Nanobody substitutions against the HTH-type transcriptional regulator Xre

Target, Xre from Bacillota (possibly a single domain of it): MENVIIAKRLVELRGVRTQKEVAESLGISISALSMYEIGQRIPRDEVKIKIAKYYGKSVQDIFFKQ

Starting nanobody (VHH, 123 residues): QVQLVETGGGLVQAGGSLRLSCVASGGSVYDMNMGWFRQAPGKERDFVAGIRRYSGSTYYQDSVKGRFTISRDNAKNTVYLQMNSLKPEDTAVYYCKAAYVDKYDPNILRDVWGRGTLVTVSS

The two are predicted to dock like this:
């Protein structure tokens, strides 16, 4: 399941930061970030780019690497 | 239970340096995401610096990049925050935080906070 792998990567990247802090920096709701991090939803491409930039990773490494 | 104790806070003049220590018990700093937050009077608690479990890769709030360095010593089960080029706006209570997966249930995420140590930077 692609979204479970993505979810685990997102939780690890967030590390010690709170969901609130990260969601605010990304301009998304806390519940949207929570859904990404529990594997209930994959972000749209626009949001993928914001997430990758925020964490200093490529979109490929987060969302498309197996 | 994981417990965190911060030390090293104090009064320092602007431009000075200070090193904070966070000693963990009940868990290994290697196995936990560790970090520092700070809370100035009347403000919310803000992220300062983090160090990732296992890899030890570090990440910082933009306002402290180049001035602060987080590190860990696995043998002493301690995380440090080296603060250089201190400014009055760095005045805050500094809190150590651990974030980890529960030992028995991998679906449970736990956050643990220290009690904080006061840093006052005088102009």

The site on Xre comprised a loop, Gly15 to Thr18, and the helical residues Lys8, Val11, Glu12, Leu13, Arg14, Lys20, Glu21 and Tyr55. Residues are numbered sequentially along each chain, without an antibody numbering scheme. All structures and effects on binding described here came from computation, not from experiment.

In the starting model, Xre Val16 lay against the nanobody's Asn33, Phe37, Phe47, Tyr59 and Lys97, and the last two also hydrogen-bonded to its backbone. Phe47 and Tyr59 extended to Xre Arg17, while Arg52 and Arg53 of CDR2 met Xre Glu12 and Leu13. All substitutions were in the nanobody. Each trial was built on and compared with the reference, meaning the top-ranked design at that point, initially the starting sequence.

1. p.Tyr30Ser in CDR1 and p.Asp102Ser in CDR3 replaced residues that had no consistent contact with Xre. The pair was predicted to be harmful and was dropped. Neither serine reached the target, so the contacts did not explain the loss.

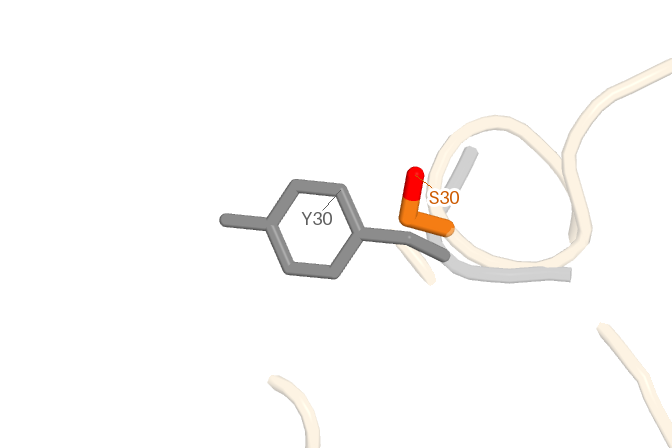
Close-up of p.Tyr30Ser, with the old side chain gray and the new one orange; Xre residues, blue in these views, are too distant to appear here. In every panel, a dashed line is a polar contact in that particular model; the discussion ignores those that don't recur across predictions.

2. p.Met34Phe changed a CDR1 residue that grazed Xre Val16, and p.Lys97Asn changed the CDR3 lysine that lay against Val16 and hydrogen-bonded to its backbone. Together they were predicted to be very harmful. No reliable complex could be modelled. Asparagine may have been too short to reach the backbone, or the rigid phenylalanine may have disturbed CDR1; the trial could not separate the two.

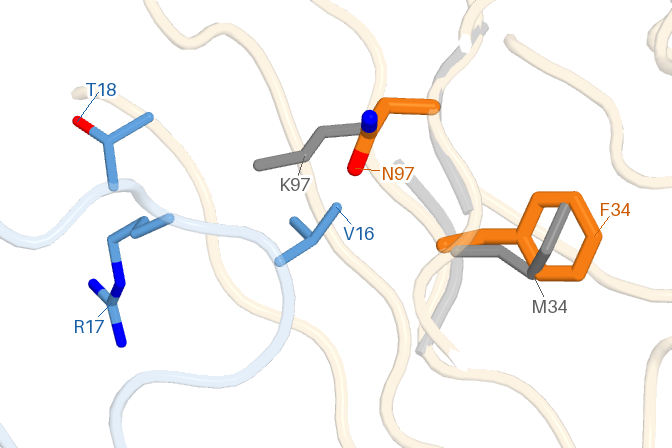
p.Lys97Asn and p.Met34Phe, overlaid on the reference pose, with Xre Val16, Arg17 and Thr18.

3. p.Arg53Glu reversed the charge of the CDR2 residue that formed a salt bridge with Xre Glu12. The prediction was of severe harm, and the nanobody's position on Xre became uncertain. Two carboxylates facing each other would probably have turned an attraction into a repulsion.

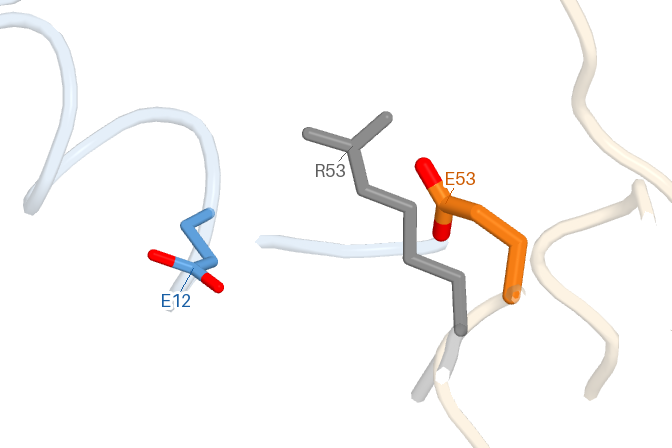
p.Arg53Glu beside Xre Glu12.

4. p.Tyr59Trp replaced the CDR2 tyrosine that rested on Xre Val16 and Arg17 and hydrogen-bonded to the Val16 backbone. This was predicted to be highly harmful, leaving no dependable binding arrangement. Tryptophan is also aromatic, but it is wider and lacks the hydroxyl, so it probably could not reproduce both the fit and the bond.

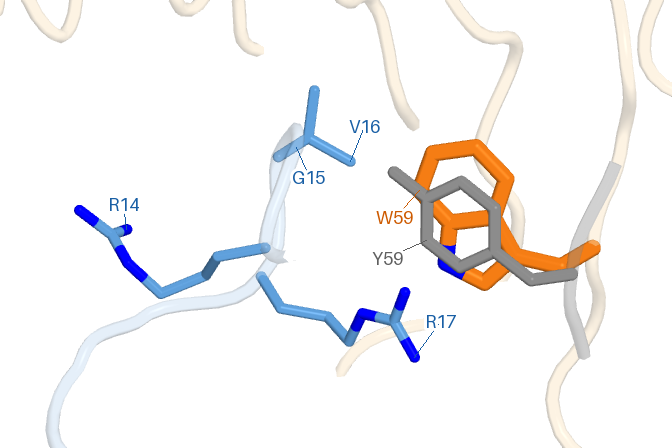
p.Tyr59Trp with Xre Arg14, Gly15, Val16 and Arg17.

5. p.Ala99Tyr enlarged a CDR3 residue that only brushed Xre Gly15 and Val16. It was predicted to do great harm, and the variant could not be placed on the target with confidence. The space beside the Xre loop was probably too tight for an aromatic ring.

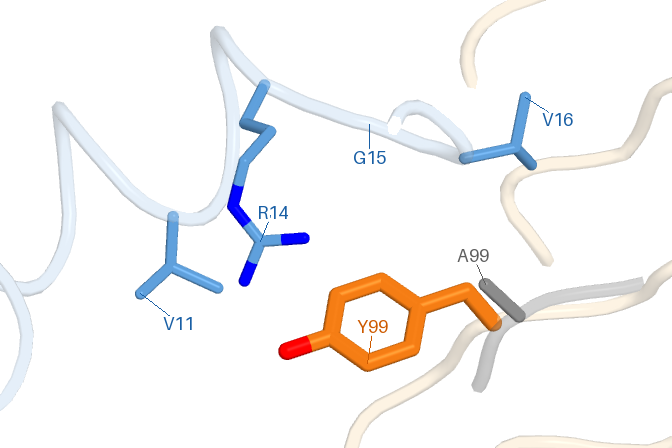
p.Ala99Tyr with Xre Val11, Arg14, Gly15 and Val16.

6. p.Tyr59Met and p.Lys97Tyr changed both residues that hydrogen-bonded to the backbone of Xre Val16, each of which also lay against that valine. The combination was predicted to be very harmful and gave no trustworthy model of the complex. Methionine has no hydroxyl to offer, and a stiff tyrosine ring may not follow the path of a flexible lysine. Either or both could have been responsible.

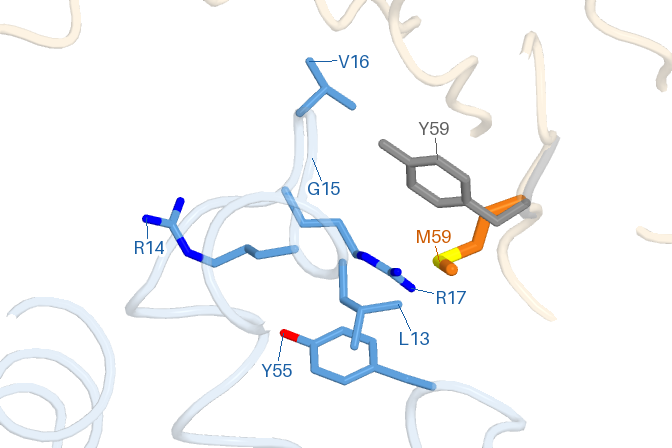
p.Tyr59Met, overlaid on the reference pose, with Xre Leu13 to Arg17 and Tyr55.

7. p.Asn33His altered a CDR1 residue lying against Xre Gly15 and Val16, and p.Ala99Val altered the alanine that skimmed the same two residues. The pair was predicted to be helpful and became the reference. His33 hydrogen-bonded to Xre Glu12 and rested against Glu12 and Gly15. Val99 settled onto Val16, while Lys97 lost its side-chain packing there but kept its backbone bond. Histidine plausibly supplied a donor for the carboxylate, and valine may have filled a gap too small for tyrosine, although neither was tested alone.

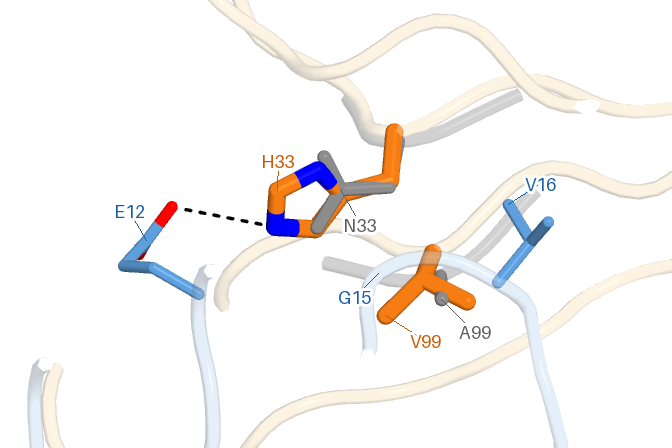
p.Asn33His and p.Ala99Val with Xre Glu12, Gly15 and Val16.

8. p.Val101Ala and p.Asp111Glu changed two CDR3 residues with no lasting contact with Xre. They were predicted to be helpful, and both were carried into the new reference. The replacements also stayed clear of the target. An effect on the shape of CDR3 was possible, but the contacts offered no explanation.

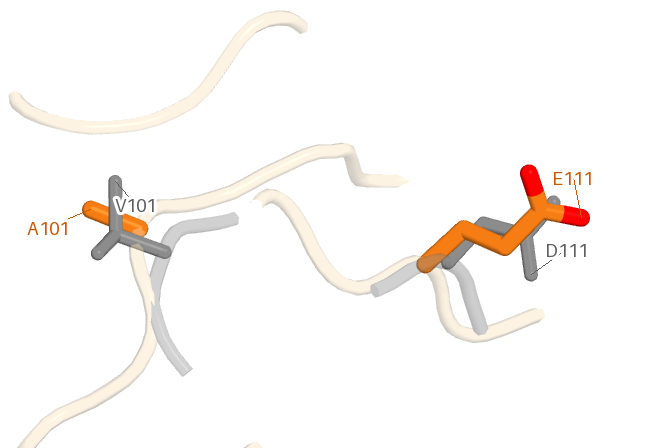
p.Val101Ala and p.Asp111Glu, with no Xre residue near enough to draw.

9. p.Tyr59Leu and p.Lys97Tyr replaced the two hydrogen-bond partners of the Xre Val16 backbone, with Tyr59 also covering Val16 and Arg17. A strongly harmful effect was predicted, and no credible complex emerged. Leucine could offer hydrophobic surface but no side-chain hydrogen bond. Because trial 6 also contained Tyr97, that residue alone might have accounted for both results.

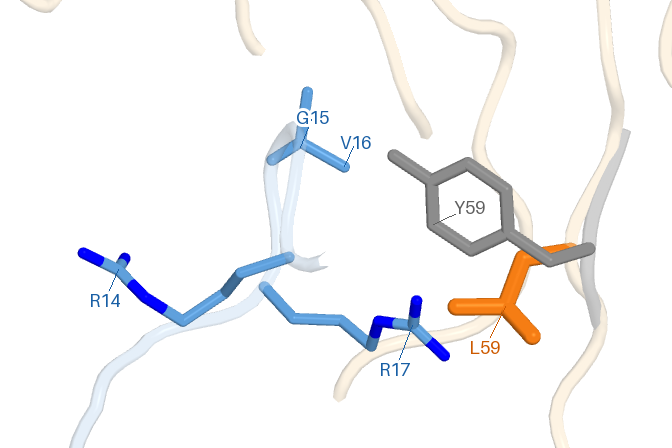
p.Tyr59Leu, overlaid on the reference pose, with Xre Arg14 to Arg17.

10. p.Gly35Gln added a side chain at a CDR1 position just touching Xre Val16, and p.Tyr59Phe removed the hydroxyl from the tyrosine bonded to the Val16 backbone. This pair was predicted to be severely harmful, with the binding orientation left unresolved. Glutamine may have crowded Val16, and phenylalanine could not make the hydrogen bond. The value of the hydroxyl itself was therefore not isolated.

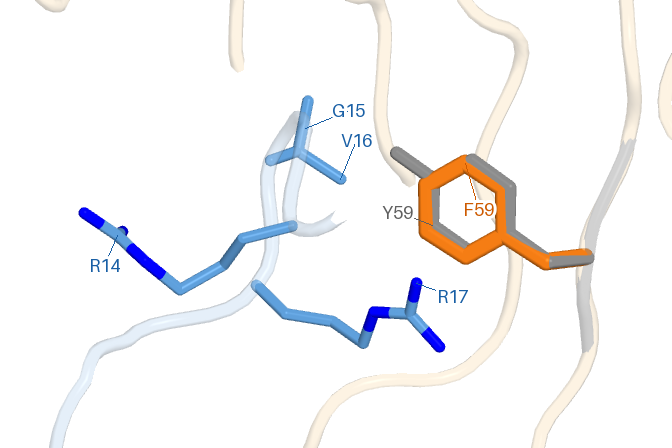
p.Tyr59Phe, overlaid on the reference pose, with Xre Arg14 to Arg17.

11. p.Arg52Tyr replaced a CDR2 arginine that hydrogen-bonded to the backbone of Xre Glu12 and Leu13, leaned on Leu13 and sat close to the similarly charged Arg17. The substitution was predicted to be helpful and entered the reference. Tyr52 lost the bond to Glu12 but kept both interactions with Leu13, added packing against Gly15 and hydrogen-bonded to Arg17. The gain probably came from exchanging a repulsion for a hydrogen bond while laying a flat ring against the glycine.

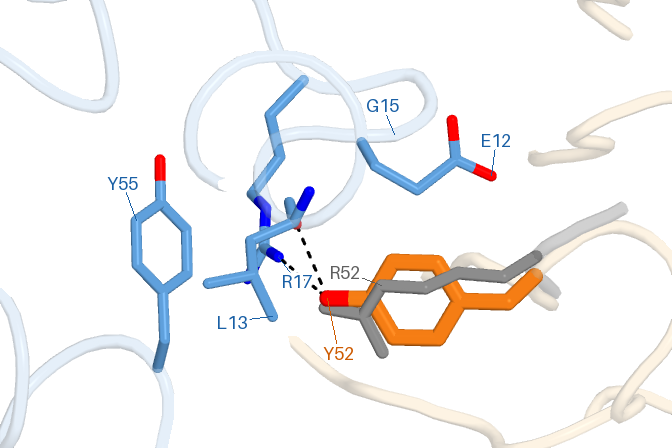
p.Arg52Tyr with Xre Glu12, Leu13, Gly15, Arg17 and Tyr55.

12. p.Tyr52Thr shortened the residue that now touched Xre Leu13 and Gly15 and hydrogen-bonded to Arg17 and the Leu13 backbone. It was predicted to be harmful, so tyrosine stayed. Thr52 made no stable contact with the target. Threonine is also neutral and carries a hydroxyl, which suggested that the position needed tyrosine's reach and ring as well.

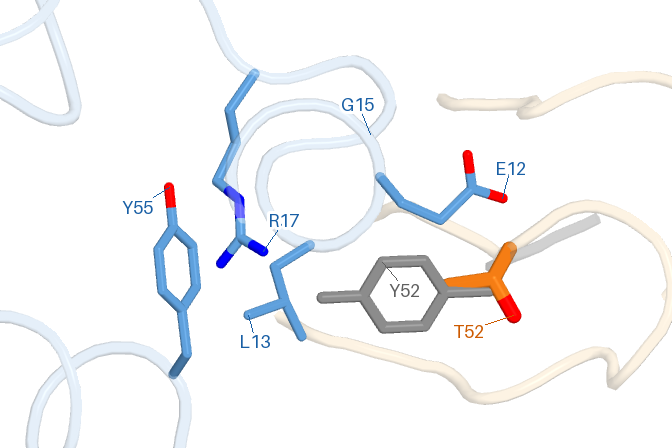
p.Tyr52Thr with Xre Glu12, Leu13, Gly15, Arg17 and Tyr55.

13. p.Arg53His replaced the salt-bridge partner of Xre Glu12, and p.Val99Leu lengthened the residue seated on Xre Val16. The predicted harm was large. His53 did not engage the target, and Leu99 only grazed Gly15 and Val16. In addition, His33 no longer packed against Glu12, nor Tyr52 against Gly15. Histidine is shorter than arginine and mostly neutral, and leucine may have fitted less snugly, so both could have loosened the interface.

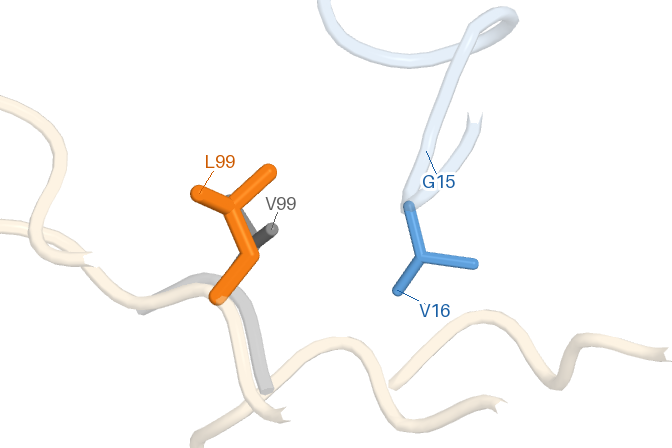
p.Val99Leu with Xre Gly15 and Val16.

14. p.His33Val and p.Arg53His changed both partners of Xre Glu12: the histidine that hydrogen-bonded to it and also touched Gly15, and the arginine that paired with its charge. The variant was predicted to be very harmful, and its placement on Xre was unreliable. Valine has no side-chain donor and His53 had not engaged Glu12 in trial 13, so the carboxylate was probably left without a partner.

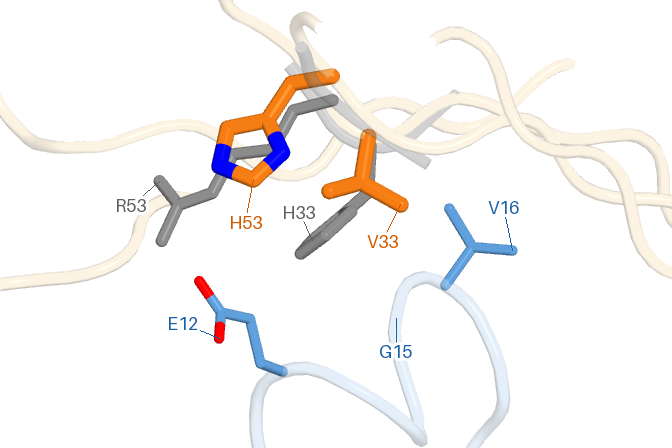
p.His33Val and p.Arg53His with Xre Glu12, Gly15 and Val16.

15. p.Tyr59Ser put a small hydroxyl side chain in place of the ring that covered Xre Val16 and Arg17 and bonded to the Val16 backbone. This was predicted to be harmful and was not kept. Ser59 hydrogen-bonded to Arg17 but lost the tyrosine's packing and backbone bond. Unlike the tryptophan variant, it still gave a modelled complex, perhaps because a small residue forfeited contacts without crowding the loop.

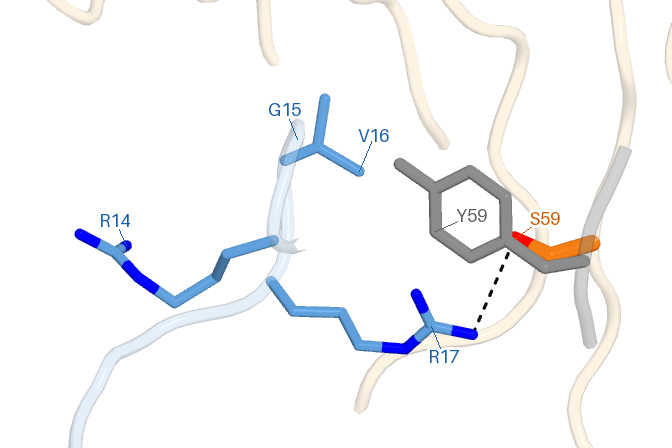
p.Tyr59Ser with Xre Arg14 to Arg17.

16. p.Gly35Ser placed a small side chain on the glycine at the edge of Xre Val16. Even this was predicted to be highly harmful, and no convincing complex was obtained. The position probably had no room for a side chain, or relied on glycine's backbone flexibility. By the same reasoning, Gln35 could have been enough to cause the result of trial 10.

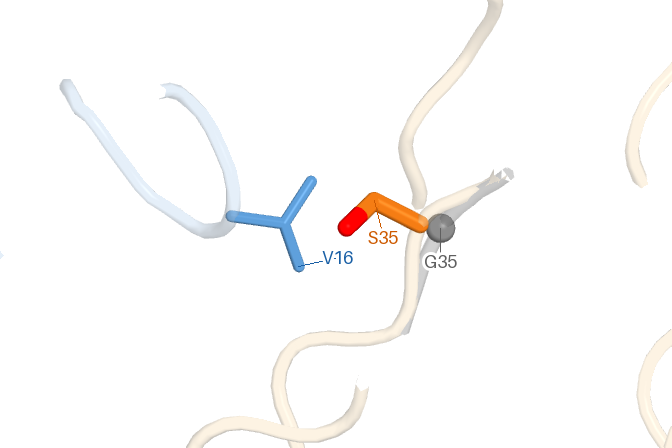
p.Gly35Ser, overlaid on the reference pose, with Xre Val16.

17. p.Arg53Ala trimmed the arginine paired with Xre Glu12 to a methyl group. The prediction was that this was harmful, and the reference stood. Ala53 did not reach the target, and His33 lost its packing against Glu12, suggesting that the salt bridge also helped to position the glutamate. The harm was milder than with Glu53 in the earlier design, consistent with losing an attraction without adding a repulsion.

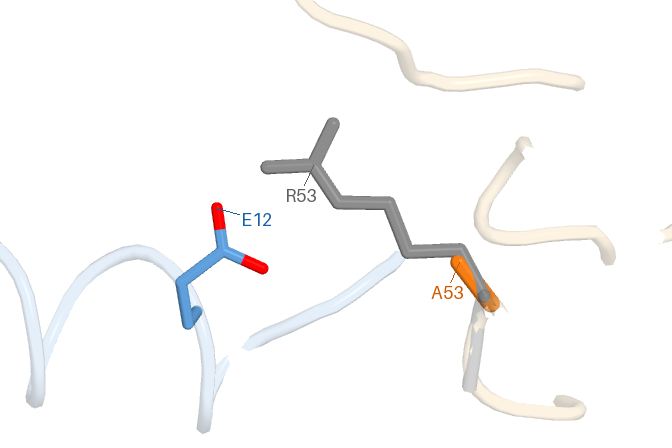
p.Arg53Ala beside Xre Glu12.

18. p.Arg53Ser replaced the same partner of Xre Glu12, while p.Leu109Asn changed a CDR3 residue in slight contact with Xre Val11. Together they were predicted to be harmful and were discarded. Ser53 had no persistent contact, His33 again lost its packing against Glu12, and Asn109 remained marginal at Val11. The resemblance to trial 17 pointed to the missing salt bridge, though a contribution from Asn109 was not excluded.

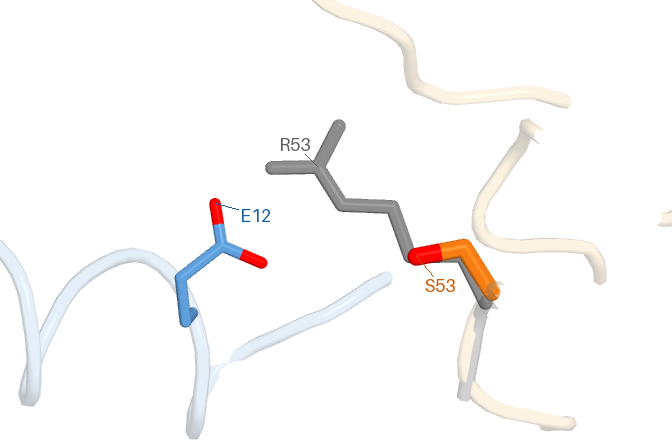
p.Arg53Ser beside Xre Glu12.

The best design overall was the reference established in trial 11, carrying p.Asn33His, p.Arg52Tyr, p.Ala99Val, p.Val101Ala and p.Asp111Glu. It was predicted to bind far better than the starting nanobody. Its interface was modelled with confidence and also included a salt bridge from framework Glu44 to Xre Lys20.

Final nanobody: QVQLVETGGGLVQAGGSLRLSCVASGGSVYDMHMGWFRQAPGKERDFVAGIYRYSGSTYYQDSVKGRFTISRDNAKNTVYLQMNSLKPEDTAVYYCKAVYADKYDPNILREVWGRGTLVTVSS

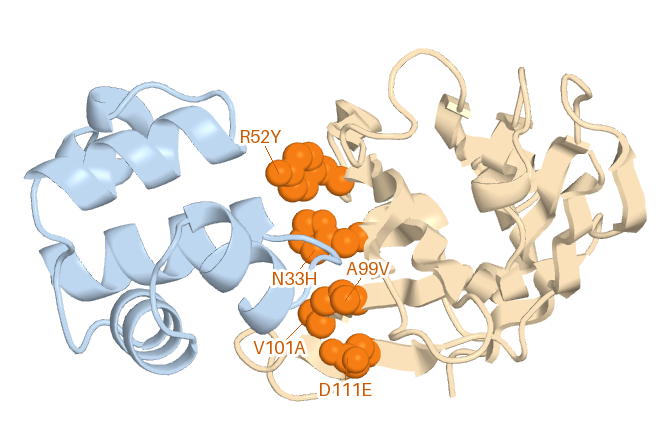
The whole final complex, with Xre pale blue, the nanobody pale orange and the side chains that differ from the start as orange spheres.

The predictions favored a close, largely hydrophobic enclosure for Xre Val16, made by the nanobody's Phe37, Phe47, Tyr59 and Val99, with hydrogen bonds to its backbone from Tyr59 and Lys97. Tyrosine outperformed both tryptophan and serine at position 59, and position 35 was best left as glycine. Position 99 appeared to suit a compact hydrophobic residue. Lys97 and the two phenylalanines had weaker support, since the lysine was only changed alongside other residues and the phenylalanines were never varied.

At Xre Glu12, the predictions favored a long, positively charged side chain at nanobody position 53, accompanied by a hydrogen-bond donor such as His33. Near Xre Leu13, Gly15 and Arg17, they favored tyrosine at position 52, a neutral aromatic residue long enough to pack and hydrogen-bond. They argued against a negative or short residue at 53, a positive or short residue at 52, an aromatic ring at 99, added bulk at 35, and giving up the backbone bonds to Val16.